Q: The target is a flavin reductase domain-containing protein from Pseudomonadota: MSTPVTSQEFRGALALLTGAVTLITTDGPAGRAGFTASAVCSVSDDPPTVLVCMRSAAPSNPLFRRNAVLCVNVLTPAQRPLAAAFADPQLGQTQRFTHGLWDTLSSGAPALHDALINLDCQVVDTHVIGTHDVCICRVQGVRVRPEDEALAYFNRAYHHLSADSRLT

The starting design is an 81-residue minibinder: MTIDEIYEELKKAAKEISDYVDEDDYETVERLFNKYSEIASKLVEKLKTTISKEEAEYYYDKLGFDDPDDNIGQILLEVIN

Where does it sit?

A: Its first two helices cover the target's Ala30, Pro59, Pro62, Leu63 and the loop around Pro89. A later loop and the fourth helix reach the target's Arg55, Ala87, Tyr153 and Arg156. All structures and binding outcomes here are computed predictions, not measurements.

Q: The first mutant has phenylalanine in place of Tyr26, tryptophan in place of Tyr36 and valine in place of the binder's Leu63. Tyr26 hydrogen-bonds to the target's Pro29 backbone, Tyr36 touches target Pro59, and Leu63 has no steady partner. Better binder, worse or equivalent?

A: Worse, as predicted. Phe26 touches target Ala30 and Gly31, and Trp36 adds target Pro89. Losing the hydrogen bond at 26 may contribute.

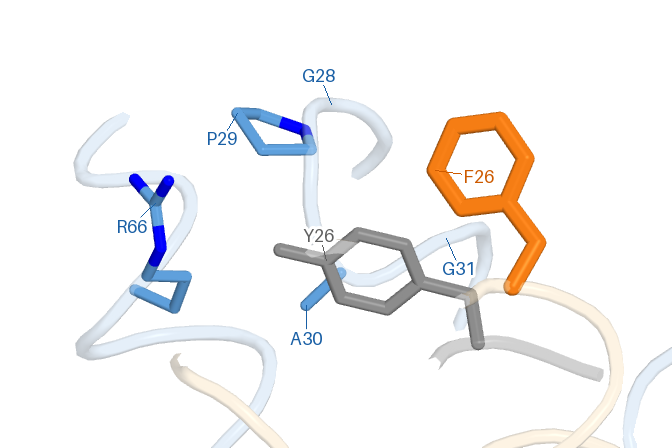
Phenylalanine in place of Tyr26 near target Pro29 and Ala30, with the old side chain gray, the new orange and target residues blue. Throughout, dashed lines are the polar contacts of just the one model drawn; only those that persist from model to model count as bonds in the text.

Q: Next come tryptophan in place of Val21, glutamine in place of Ser37 and valine in place of Asn71. On the target, Val21 touches Ala30, Pro62 and Leu63, Ser37 hydrogen-bonds to the Pro89 and Gly92 backbones, and Asn71 to Ala87's. Gain, loss or no change?

A: A large predicted loss. Trp21 leaves target Pro62 and Leu63 for Arg66, and Gln37 loses serine's hydrogen bonds, while Val71 keeps its backbone bond. The first two may be too bulky.

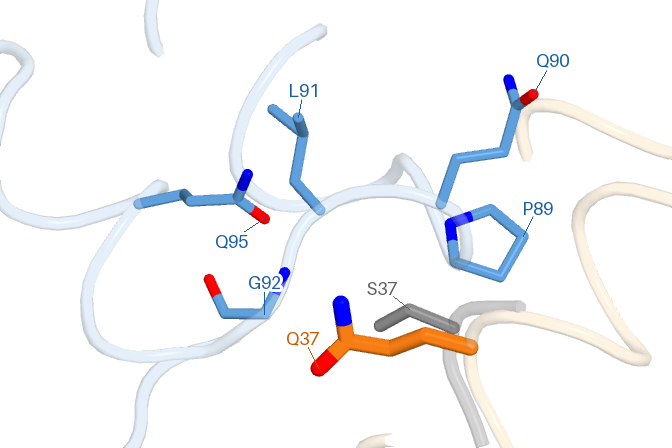
Glutamine in place of Ser37, near target Pro89, Leu91 and Gly92.

Q: Take methionine in place of Val21, threonine in place of Asp66 and arginine in place of Gln74. The originals contact the target's Pro62 patch, Arg55 and Tyr153, respectively. Does binding get worse or better?

A: Much worse, the prediction says. On the target, Met21 adds Arg66, Thr66 moves to Arg11 and Arg74 bonds to Tyr158. The binder's Ser37 loses its bond to target Pro89, suggesting a disturbed fit.

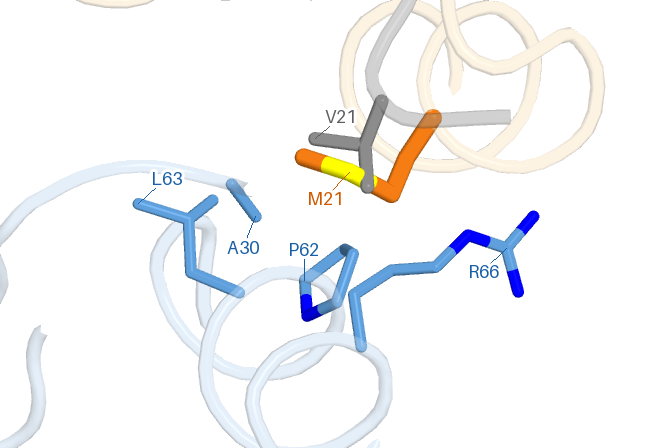
Methionine in place of Val21, near target Ala30, Pro62, Leu63 and Arg66.

Q: Asp66 touches target Arg55, and Asp70 forms a salt bridge with it. Is threonine in place of Asp66, with glutamate in place of Asp70, likely to strengthen binding?

A: No, it is predicted to be neutral. Glu70 keeps the bridge, and Thr66 meets target Arg11 and Leu14. The previous loss therefore probably owes more to Met21 or Arg74.

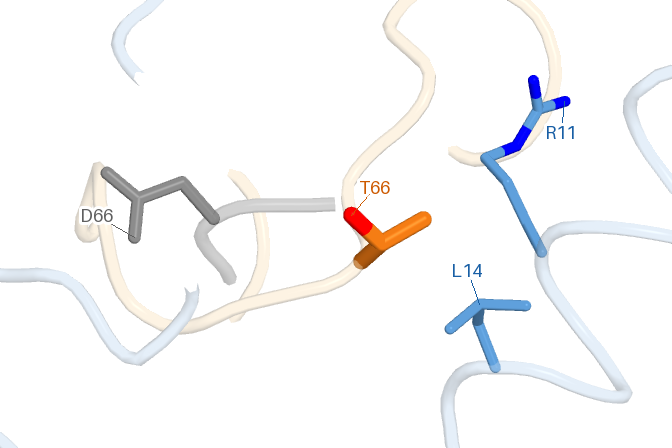
Threonine in place of Asp66 near target Arg11 and Leu14, with the old binder overlaid on the new pose.

Q: Consider methionine in place of Val21, threonine in place of Tyr26 and aspartate in place of Phe65. On the target, Val21 covers the Pro62 patch, Tyr26 bonds to Pro29 and Phe65 grazes Arg11. Weaker or stronger?

A: Weaker, as modelled. Met21 loses target Ala30 and Leu63, Thr26 hardly reaches the target, and Asp65 meets target Thr131. Poorer packing around Ala30 is a plausible cause.

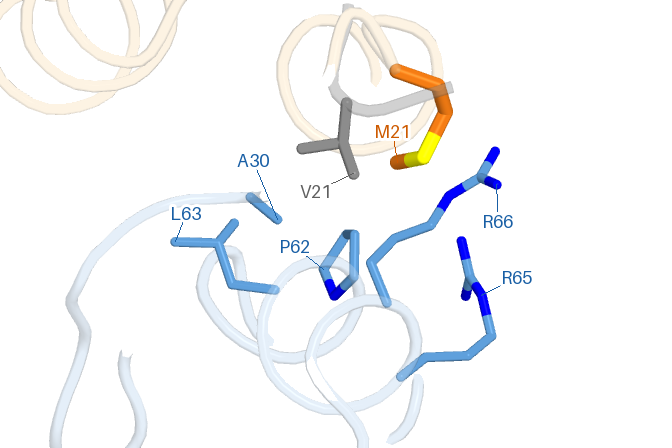
Methionine in place of Val21, near target Pro62, Arg65 and Arg66.

Q: Asp24 forms a salt bridge with target Arg66, and Asn71 lies against target Ala87 and Asp88. With glycine in place of Asp24 and lysine in place of Asn71, does the binder attach better?

A: Yes, it is predicted to, and both swaps carry forward in the best design so far. Lys71 keeps the backbone bond to Ala87 and adds a salt bridge to Asp88. Gly24 gives up its bridge, but the binder's Tyr26 now bonds to Arg66. The new charge pair may help, as may glycine's freedom in a loop.

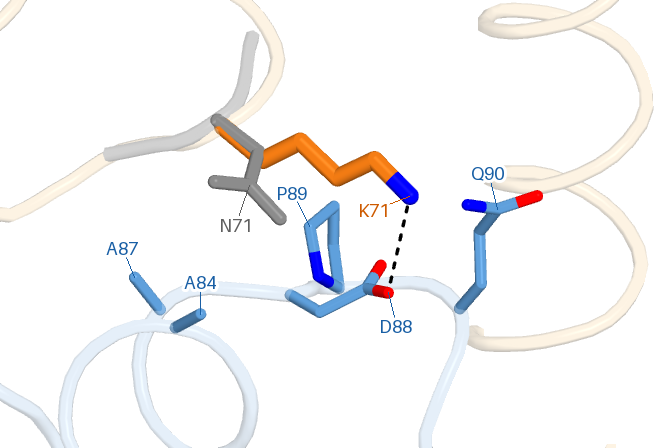
Lysine in place of Asn71, near target Ala87 and Asp88.

Q: On that design, evaluate isoleucine in place of Val21, aspartate in place of Tyr26 and lysine in place of Arg31. Val21 now touches target Pro62 and Arg66, Tyr26 contacts target Pro29, Ala30 and Arg66, and Arg31 has no steady partner. Better, worse or equivalent?

A: Far worse, by prediction. Ile21 covers target Ala30, Pro62 and Leu63, and Lys31 stays free, but Asp26 makes little contact. Aspartate may be too short, and unwelcome near the target's Asp27.

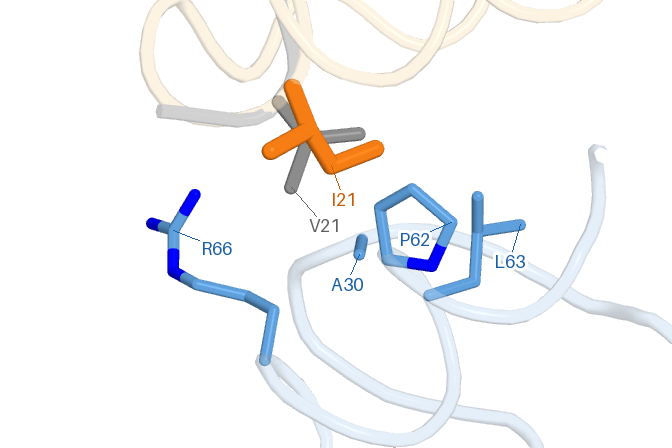
Isoleucine in place of Val21, near target Ala30, Pro62 and Leu63.

Q: What about lysine in place of Tyr26, isoleucine in place of Val44 and glutamate in place of Asp69? The originals rest on target Pro29, Gln90 and Thr36, respectively. Gain, loss or no change?

A: A predicted gain, so all three join the best design so far. On the target, Lys26 hydrogen-bonds to the Gly28 backbone, Ile44 keeps Gln90 and Glu69 forms a salt bridge with Arg156. The binder's Asp67 trades that arginine for a backbone bond with target Ser38. Long, flexible charged side chains may reach these partners better, though no swap is isolated.

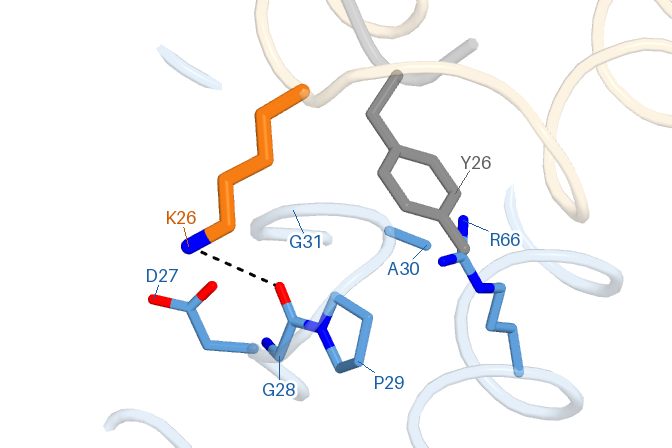
Lysine in place of Tyr26, near target Asp27, Gly28 and Pro29.

Q: Ser37 bonds to target Pro89 and Gly92, while Gly73 has no steady contact. Does binding get worse or better with alanine in place of Ser37 and phenylalanine in place of Gly73?

A: Worse is the prediction. Ala37 loses those bonds, Phe73 meets target Arg11, and the binder's Asp67 and Pro68 lose contacts along target Thr36 to Ser38. The added ring may displace their loop.

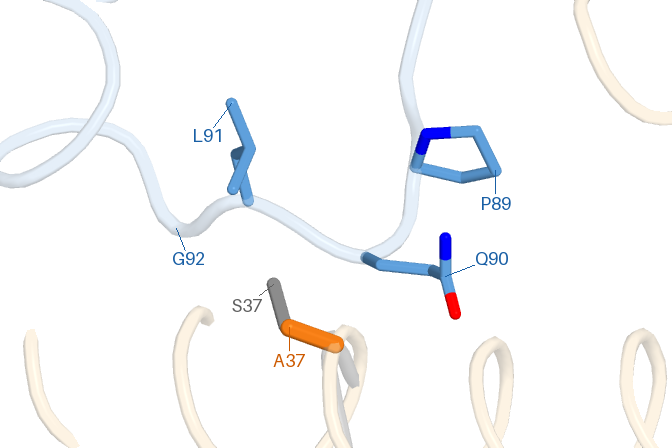
Alanine in place of Ser37, near target Pro89, Gln90 and Gly92.

Q: The binder's Leu63 grazes target Arg55, and Asp67 pairs backbones with target Ser38. Is aspartate in place of Leu63, with threonine in place of Asp67, likely to strengthen binding?

A: No, it is expected to weaken it. Asp63 stays peripheral, Thr67 loses the pairing, and Glu69 loses its bridge to target Arg156. Branched threonine may change the loop's shape.

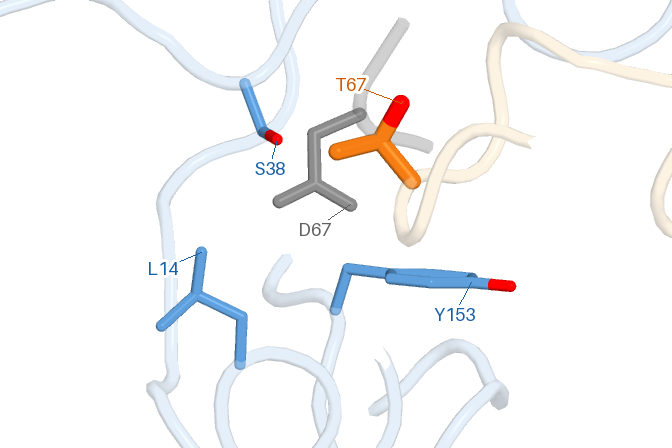
Threonine in place of Asp67, near target Ser38 and Tyr153.

Q: Suppose alanine in place of Ser37 and phenylalanine in place of Gly73 come with glycine in place of Pro68, which rests on target Thr36, Ala37 and Tyr153. Weaker or stronger?

A: Predicted weaker than the best design so far. Ala37 again lacks serine's bonds, Phe73 meets target Arg11, and Gly68 only brushes Tyr153. Glycine probably sacrifices both packing and rigidity.

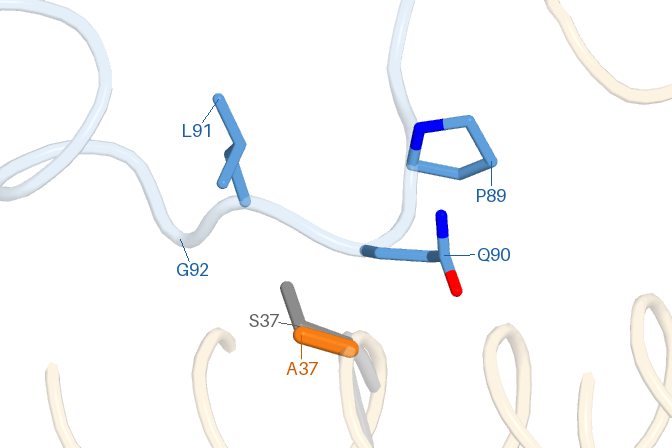
Alanine in place of Ser37, beside target Pro89 through Gly92.

Q: On the target, Phe33 touches Pro59, Ser60, Leu63 and Gln93, Asp70 now touches Ala87 and Pro89, and Leu77 touches Arg156. With histidine in place of Phe33, valine in place of Asp70 and tyrosine in place of Leu77, does the binder attach better?

A: No, far less well, as computed. His33 loses target Leu63 and Val70 nearly loses contact, although Tyr77 adds a hydrogen bond to Arg156. A smaller, polar ring at 33 probably suits that largely nonpolar patch poorly.

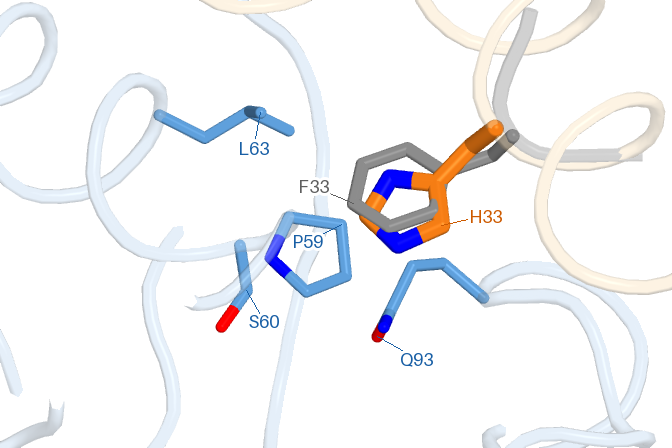
Histidine in place of Phe33, near target Pro59, Ser60, Leu63 and Gln93.

Q: Evaluate tyrosine in place of Ser41 and threonine in place of Glu57. The originals just skim target Gln90 and Gln8, respectively. Better, worse or equivalent?

A: Worse, as modelled. Tyr41 settles against Gln90 and Thr57 has no steady partner. The binder's loop loses contacts along target Thr36 to Ser38, which the local changes don't explain.

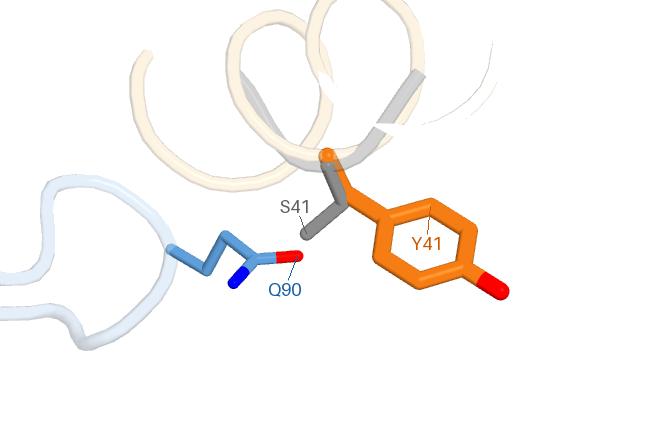
Tyrosine in place of Ser41, near target Gln90.

Q: On the target, Asp22 pairs with Arg65 and bonds to Arg66, Ile44 touches Gln90, and Asp70 touches Ala87 and Pro89. Gain, loss or no change from glutamate in place of Asp22, leucine in place of Ile44 and asparagine in place of Asp70?

A: A large predicted loss. Leu44 keeps Gln90, but Glu22 loses its salt bridge and hydrogen bond, and Asn70 disengages. These swaps look conservative, so exact geometry or charge may matter here.

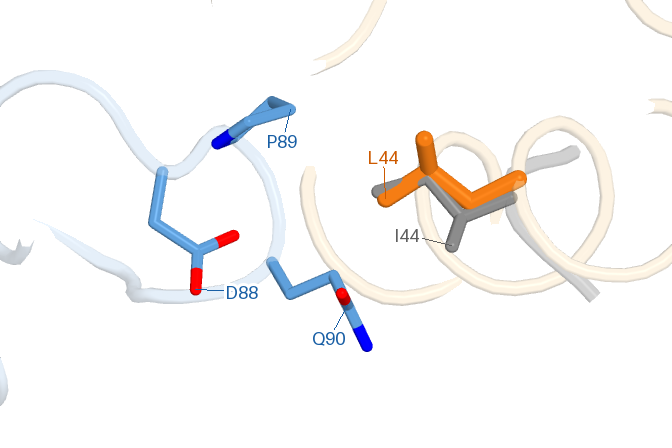
Leucine in place of Ile44, near target Asp88, Pro89 and Gln90.

Q: Take alanine in place of Ser18, alanine in place of Ser37 and isoleucine in place of Pro68. The originals contact the target's Pro62, Pro89 loop and Thr36 strand, respectively. Does binding get worse or better?

A: Most likely neither, by prediction, so none is kept. Ala18 retains Pro62, and Ile68 adds the target's Val21 and Ser38. Either that packing offsets the bonds lost at 37, or those bonds matter little.

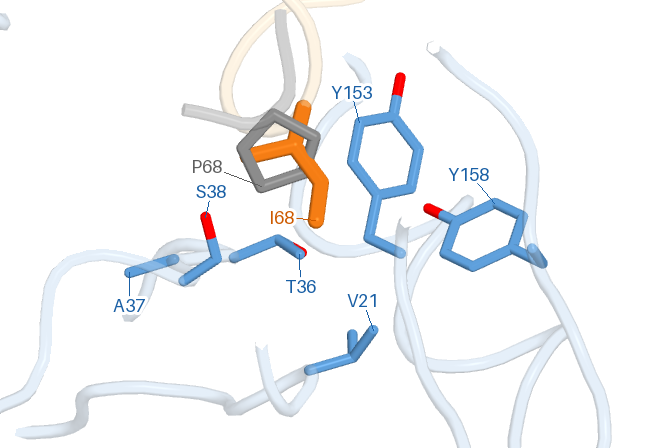
Isoleucine in place of Pro68, near target Val21, Thr36, Ser38 and Tyr153.

Q: Which design is best overall?

A: The one carrying Gly24, Lys26, Ile44, Glu69 and Lys71, predicted to bind far better than the start, with a confidently modelled interface: MTIDEIYEELKKAAKEISDYVDEGDKETVERLFNKYSEIASKLIEKLKTTISKEEAEYYYDKLGFDDPEDKIGQILLEVIN

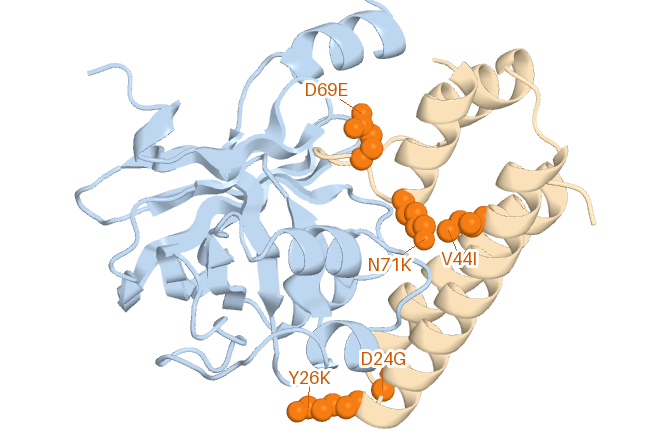
The final complex, with the target pale blue, the binder pale orange and side chains that differ from the start as orange spheres.

Q: What does this target want from a binder?

A: The predictions favor a nonpolar center, with the binder's compact Val21 and aromatic Phe33 covering target Ala30, Pro59, Pro62 and Leu63. Around it, they favor long charged side chains: Lys26 for the target's Gly28 backbone, Glu69 for its Arg156 and Lys71 for its Asp88. They also favor keeping Asp22 by target Arg65, a small residue at 37, an acid at 70, and a loop that lays Asp67 and a nonpolar residue at 68 along target Thr36 to Ser38.

They lean against larger side chains at binder positions 21, 37, 41 and 73, short ones at 26, histidine at 33 and glycine at 68. Because every mutant combines swaps, each of these preferences remains an inference.